The target is a bacterial four helix bundle protein.

Target sequence: MRNFRELKVWEKSHAFVLGVYRATRRFPDDERYGLTSQVRRSSASVPSNLAEGCGRRTDKDLAHFCDIAMGSACEAEYQLILAKDLEYIDIELHRKLEDQLLEIKRMLSSFTSAVRARSDQ

Starting nanobody (VHH) binder, numbered sequentially along the chain: ELQLVESGGGLVQAGGSLTVSCAASGFTDIPYLMGWSRQAPGKERELVAAITLLGRTDYADTVKGRFTISRDNAKNTLYLQMNSLKPEDTAMYYCAADFLLVDYEELGKADYWGQGTQVTVSG

Folding the sequences together gives this model.
């Protein structure tokens, strides 16, 4: 088992989730159970799946949860594009959130590859 | 609107100590990354120290062991305790904060900056 709090990718994704919650406070009330809920859930799933994978016994299991986290990151990426195109967030805020998310995706990919290399041993 | 106001600067003798502080006011959200940069006359602004919401700290090599960064999230206040001050520490000290950044090395890209407080260390 690993301490997920020591993973840089976990800390960056946690900060990203806090940013999404802040950004979505301004969404229209009729999105409460729509896009607001959806993007909060997909963004929170990223560090959540990292934490769960770190609680598992094998690197194979950890890599599996990293793949799920990547899927959630991609879902959040789309939802942020939609939020921008619906004008729920401005272009500057979207760019900042997207930059953080793209870095998280790169870190997830690198981390997953390293974990898989260990599990093949 | 988040505003950052530094205070506590002044003149101090070499070997002395000083605490500078930075009050954040405005929105109730707590910045994830807060930190200090400094700029000496004729030099570029350089990173000094940073602290995350979770309490992880990083320091410039030139201040490690002498400076301690801390934050009080309930008061939205950032502190820098400076011990064993040297003339080379003379600079304008700026507070910085950001809601999304995590890394010490990114502090220069922070969205919010104070106006600075002068620290002067005389021999």
């Amino acid at each position: 088992m690993r301490n997920f709090r020591e993973l840089k990718v976990w800390e960056k994704s946690h900060a990203f989730v806090l940013g999404v919650y802040r950004a979505t406070r301004r969404f229209p009330d009729d999105e409460r159970y729509g896009l607001t809920s959806q993007v909060r859930r997909s963004s929170a799933s990223v560090p959540s799946n990292l934490a769960e994978g770190c609680g598992r016994r094998t690197d194979k299991d950890l890599a599996h949860f990293c793949d799920i986290a990547m899927g959630s990151a991609c879902e959040a990426e789309y939802q942020l594009i939609l939020a921008k195109d619906l004008e729920y967030i401005d272009i500057e805020l979207h760019r900042k959130l997207e930059d953080q998310l793209l870095e998280i995706k790169r870190m997830l990919s690198s981390f997953t590859s390293a974990v898989r290399a260990r599990s093949d041993q | 609107e988040l505003q950052l106001v530094e205070s506590g600067g002044g003149l101090v003798q070499a070997g002395g100590s000083l605490t500078v502080s930075c009050a954040a006011s405005g929105f109730t959200d707590i910045p994830y990354l807060m930190g200090w940069s400094r700029q000496a006359p004729g030099k570029e602004r350089e990173l000094v120290a940073a602290i995350t919401l979770l309490g992880r700290t990083d320091y410039a090599d030139t201040v490690k062991g002498r400076f301690t960064i801390s934050r009080d999230n309930a008061k939205n206040t950032l502190y820098l305790q400076m011990n064993s001050l040297k003339p080379e520490d003379t600079a304008m000290y700026y507070c910085a904060a950001d809601f999304l950044l995590v890394d010490y090395e990114e502090l220069g890209k922070a969205d919010y900056w104070g106006q600075g407080t002068q620290v002067t260390v005389s021999g």

All structures and outcomes here come from computation, and none from measurement.

## Variant 1

In the binder's CDR3, L100 rests against target K96, L97 and Q100, with a backbone hydrogen bond to Q100. Binder E106 forms a salt bridge with target K12 but lies near the like-charged target E103. What do L100W and E106W do together?

Result: The variant is a far poorer predicted binder, and the starting design remains the template. No reliable binding pose emerges. Added bulk or the lost charge pair could be responsible.

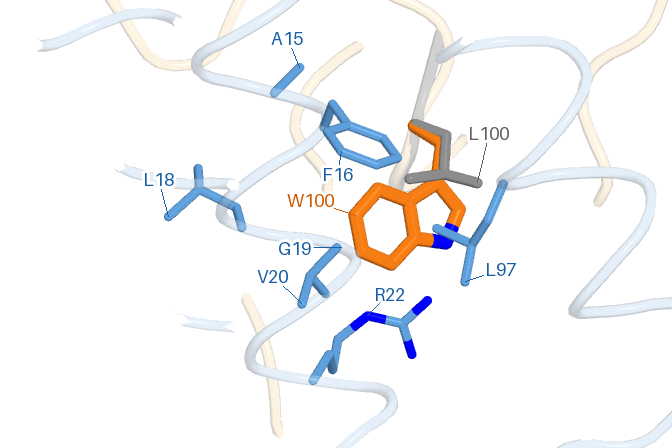
L100W is overlaid on the template's pose near target A15, F16, R22 and L97, with the old side chain gray, the new one orange and target residues blue. These views use one predicted model apiece and draw its polar contacts as dashes; the text goes by what most predictions agree on, which may be fewer bonds.

## Variant 2

Also in CDR3, F99 lies against target R22, and D103 forms salt bridges with target K8 and K12. How does F99V with D103T fare?

Result: The pair is predicted to impair binding severely, leaving the binder's placement uncertain. Losing the aromatic ring, the negative charge or both may explain this.

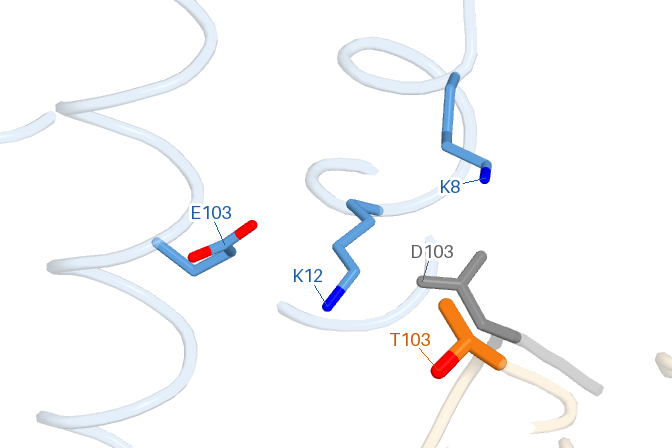
D103T is shown with target K8, K12 and E103.

## Variant 3

Y32 in CDR1 hydrogen-bonds to target E11 and contacts E11, A15 and L18, while binder L100 meets target K96, L97 and Q100. What follows from Y32H plus L100N?

Result: This is a much poorer predicted binder, with no dependable pose. Polar asparagine may be a poor substitute for leucine's nonpolar packing, though the histidine could also contribute.

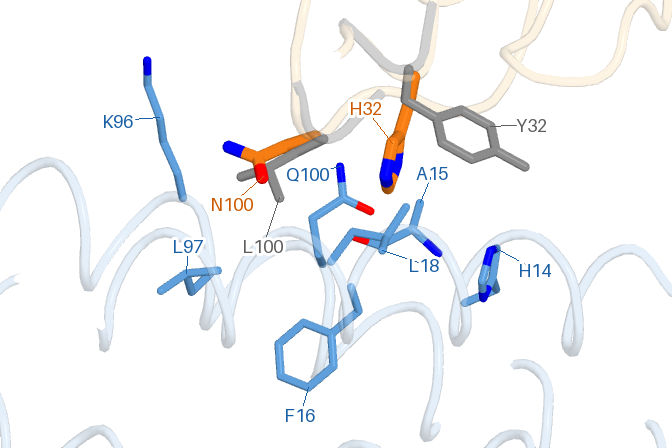
Y32H and L100N are overlaid on the template's pose near target A15, L18, K96, L97 and Q100.

## Variant 4

D29 in CDR1 forms salt bridges with target R22 and R25, and L53 in CDR2 grazes target L18. What is the effect of D29K with L53F?

Result: Predicted binding is greatly impaired, and the complex cannot be modelled with confidence. A lysine facing arginines probably turns attraction into repulsion, although L53F may share the blame.

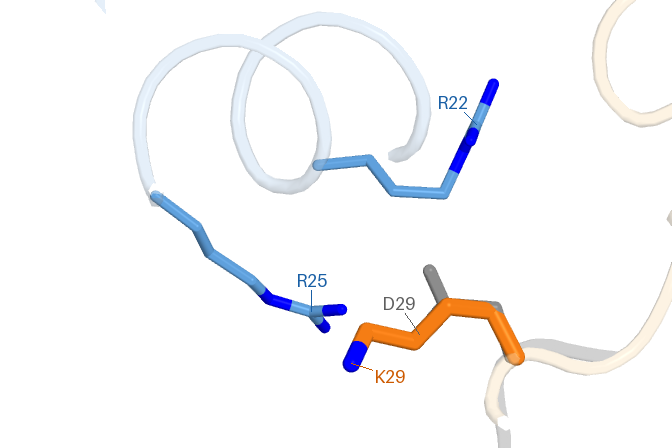
D29K is placed on the template's pose beside target R22 and R25.

## Variant 5

Binder F99 contacts target R22, and its neighbour L100 contacts target K96, L97 and Q100. How do F99R and L100I change things?

Result: They make a far poorer predicted binder that lacks a clear pose. The new arginine may repel target R22, and isoleucine's branching near the backbone may fit less well.

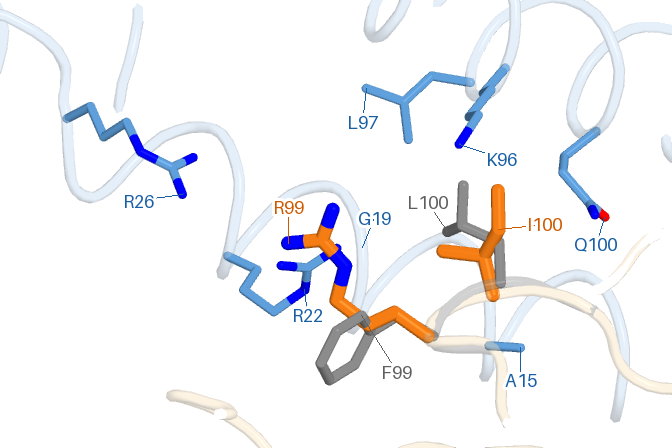
F99R and L100I are overlaid on the template's pose near target R22, K96, L97 and Q100.

## Variant 6

L101 in CDR3 only brushes target Q100. What happens with L101G alone?

Result: The substitution is predicted to impair binding. Glycine keeps the same marginal contact, so contacts do not explain the loss. Extra loop flexibility is one possibility.

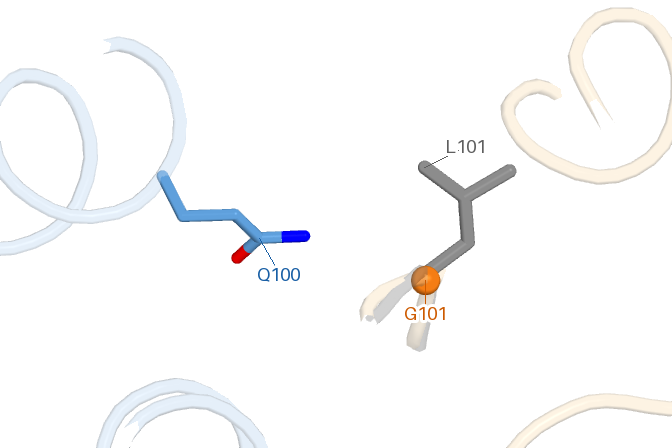
L101G is shown beside target Q100.

## Variant 7

Binder Y32 lies against target E11, A15 and L18 and hydrogen-bonds to E11. How does Y32T compare with the template?

Result: It is a better predicted binder and becomes the template. T32 packs only against target A15, and binder D103 and E106 no longer sit close to target E103. The smaller side chain may let the binder settle with less repulsion between acids.

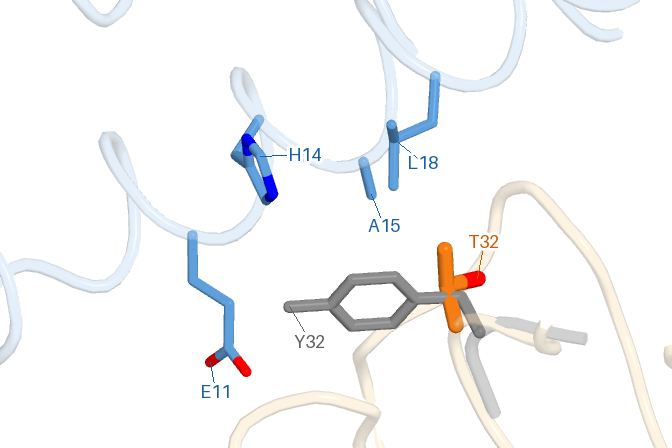
Y32T is shown with target E11, H14, A15 and L18.

## Variant 8

L54 in CDR2 sits against target W10 and E11, while binder L101 skims target Q100. What do L54I and L101F do?

Result: Together they are predicted to improve binding, and both join Y32T in the template. I54 keeps the same partners, and F101 packs against target K96 and Q100. Binder E106 gains a hydrogen bond to target Q100, and binder R56 now contacts target K8 despite their like charges. The ring's broader surface may help, but this variant does not separate the two substitutions.

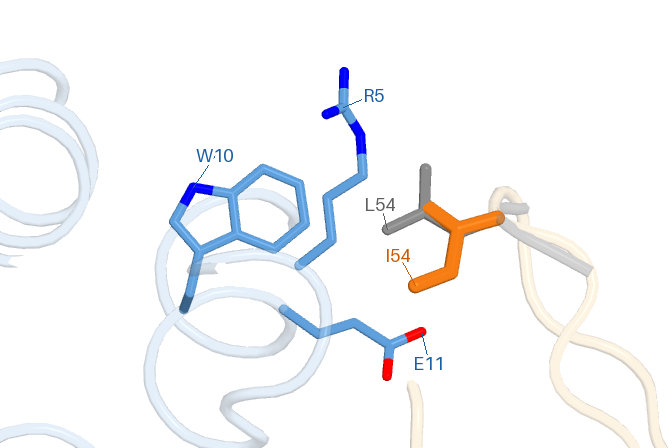
L54I is shown with target R5, W10 and E11.

## Variant 9

T28 in CDR1 just reaches target R25, and V102 in CDR3 nestles against target E11 and K12. What comes of T28D with V102R?

Result: The variant is a much poorer predicted binder, without a trustworthy pose. A long, positive arginine may fit badly near target K12, though an effect of T28D cannot be excluded.

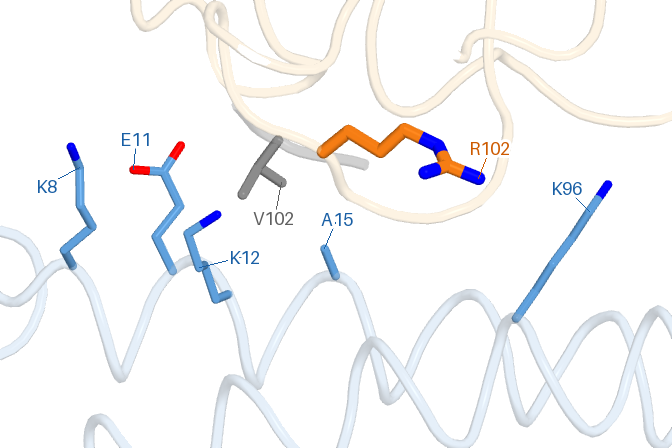
V102R is shown with target K8, E11, K12, A15 and K96.

## Variant 10

Binder F99 meets target R22, and binder F101 meets target K96 and Q100. How does F99W fare alongside the reversion F101L?

Result: Predicted binding is impaired. W99 still contacts target R22, but L101 hardly reaches target Q100. Binder D98 loses a salt bridge to target K96, and binder E106 its hydrogen bond to target Q100. This fits a useful role for F101, though tryptophan may carry its own cost.

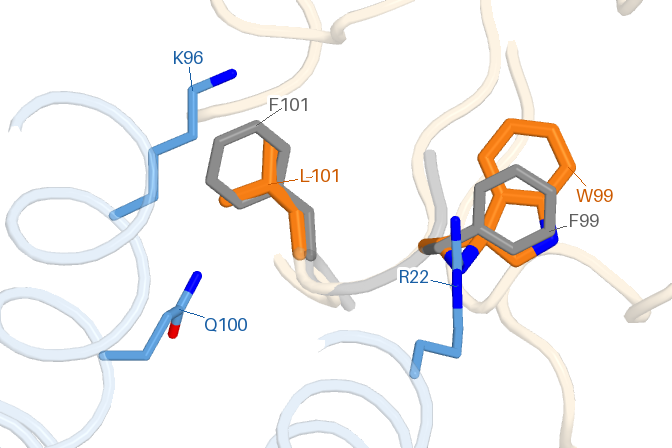
F99W and F101L are shown with target R22, K96 and Q100.

## Variant 11

Binder D29 forms salt bridges with target R22 and R25, as D111 in CDR3 does with target K96. What do D29Q and D111Q do?

Result: The pair is predicted to impair binding sharply, and no convincing complex emerges. Glutamine can hydrogen-bond but is neutral, which suggests that charge matters at one or both positions.

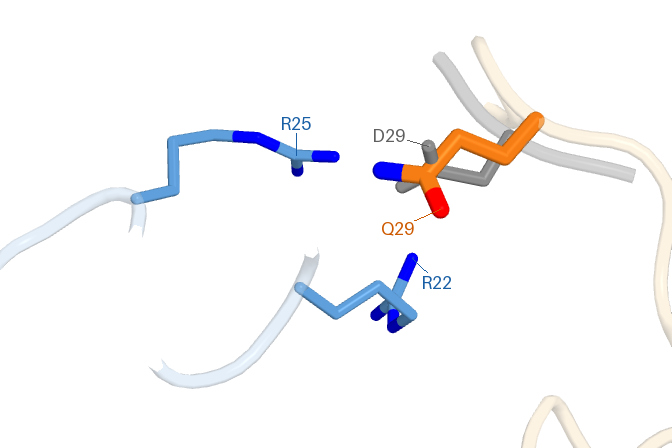
D29Q is overlaid on the template's pose beside target R22 and R25.

## Variant 12

Binder V102 contacts target E11 and K12. What is the effect of V102I, which adds one carbon?

Result: Predicted binding is essentially unchanged, and the template keeps valine. I102 also reaches target K8, while binder D29 stops packing against target R22. The gain and loss may offset each other.

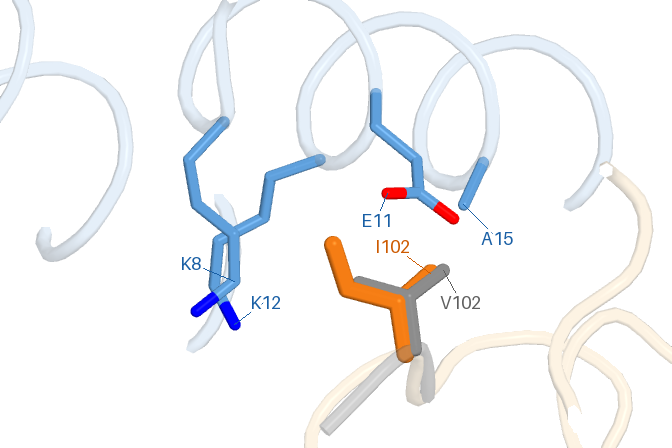
V102I is shown with target K8, E11, K12 and A15.

## Variant 13

Binder F99 rests on target R22, and binder V102 on target E11 and K12. What if F99W accompanies V102I?

Result: The combination is a poorer predicted binder. W99 retains target R22, and I102 adds target K8. Since V102I alone makes little difference, tryptophan is the likely cause, though the contacts do not show why.

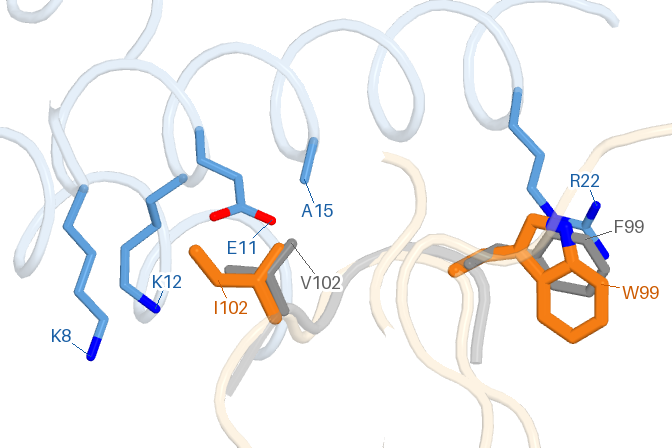
F99W and V102I are shown with target K8, E11, K12 and R22.

## Variant 14

Binder I54 touches target W10 and E11, and binder F99 touches target R22. How does I54F with F99W compare?

Result: These substitutions are predicted to impair binding. F54 adds target H14, W99 adds target G19, L93, K96 and L97, and binder Y112 gains a hydrogen bond to target R22. However, binder D29 loses its packing and salt bridge with that arginine, which may outweigh the wider contact.

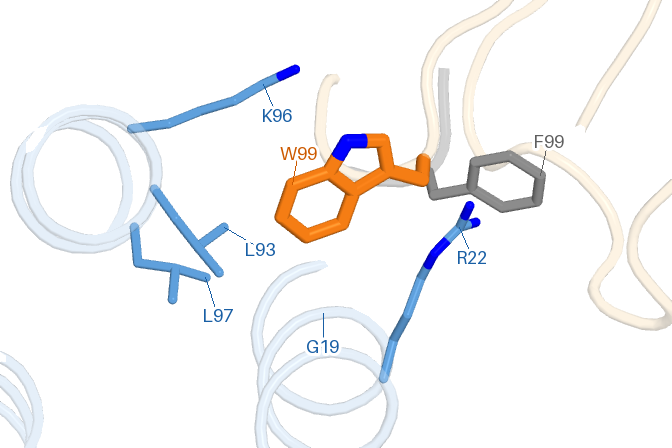
F99W is shown with target G19, R22, L93, K96 and L97.

## Variant 15

R56 in CDR2 forms a salt bridge with target E11 and lies against the like-charged target K8. D98 in CDR3 pairs with target K96. What follows from R56E plus D98W?

Result: This is a far poorer predicted binder whose position on the target is unresolved. Both original charge pairs become impossible, and repulsion from target E11 may exceed any attraction to target K8.

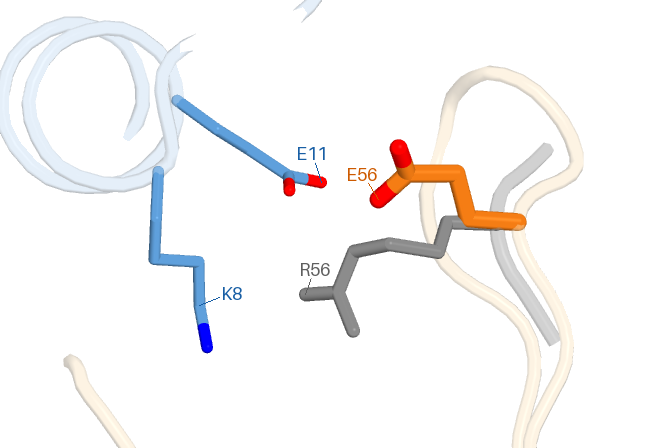
R56E is placed on the template's pose near target K8 and E11.

## Variant 16

I30 in CDR1 has no consistent target contact, while binder F99 leans on target R22. What do I30T and F99W do?

Result: They give a poorer predicted binder. T30 likewise makes no lasting contact, and W99 stays on target R22. Binder D29 and R56 lose their packing against target R22 and K8 respectively, and binder E106 loses its hydrogen bond to target Q100. Every variant containing F99W falls behind, suggesting that phenylalanine suits this site better, although F99W is never tested alone.

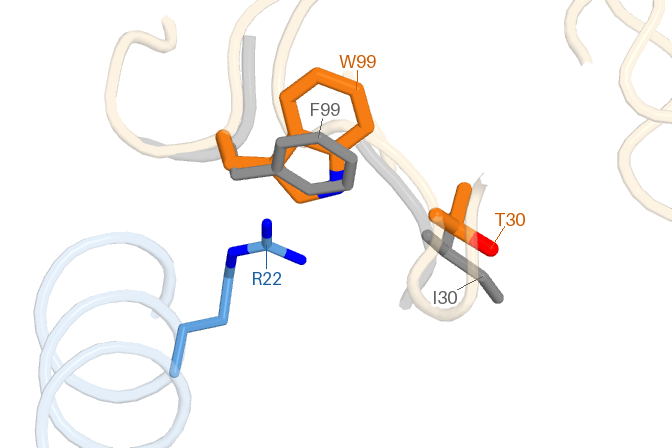
F99W and I30T are shown with target R22.

## What the predictions favor

The best design is variant 8, which carries Y32T, L54I and L101F. It is a far better predicted binder than the start, with a confidently modelled interface.

Final sequence: ELQLVESGGGLVQAGGSLTVSCAASGFTDIPTLMGWSRQAPGKERELVAAITLIGRTDYADTVKGRFTISRDNAKNTLYLQMNSLKPEDTAMYYCAADFLFVDYEELGKADYWGQGTQVTVSG

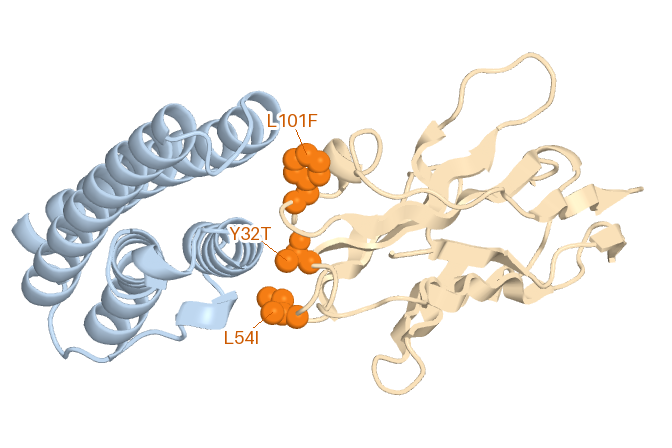
The final complex is shown with the target pale blue, the binder pale orange and the side chains that differ from the start as orange spheres.

The predictions favor acidic binder residues facing the basic side chains on the target's helices: D29 at target R22 and R25, D103 at target K8 and K12, and D98 and D111 at target K96. Target E11 takes a salt bridge from binder R56 and a hydrogen bond from binder T52, while target Q100 hydrogen-bonds to binder E106.

For packing, they favor a small threonine at binder position 32 against target A15, and phenylalanines at 99 and 101 against target R22 and the K96/Q100 patch respectively. Aliphatic binder residues supply the rest: I54 at target W10 and E11, L100 around target L97, and valine or isoleucine at 102 beside target E11 and K12.

The predictions disfavor neutralizing or reversing the paired charges, replacing binder F99 or L100, and placing glycine at 101 or arginine at 102. Most of these cautions rest on paired substitutions, so individual contributions remain uncertain. Extra bulk appears worth adding only where the existing salt bridges survive.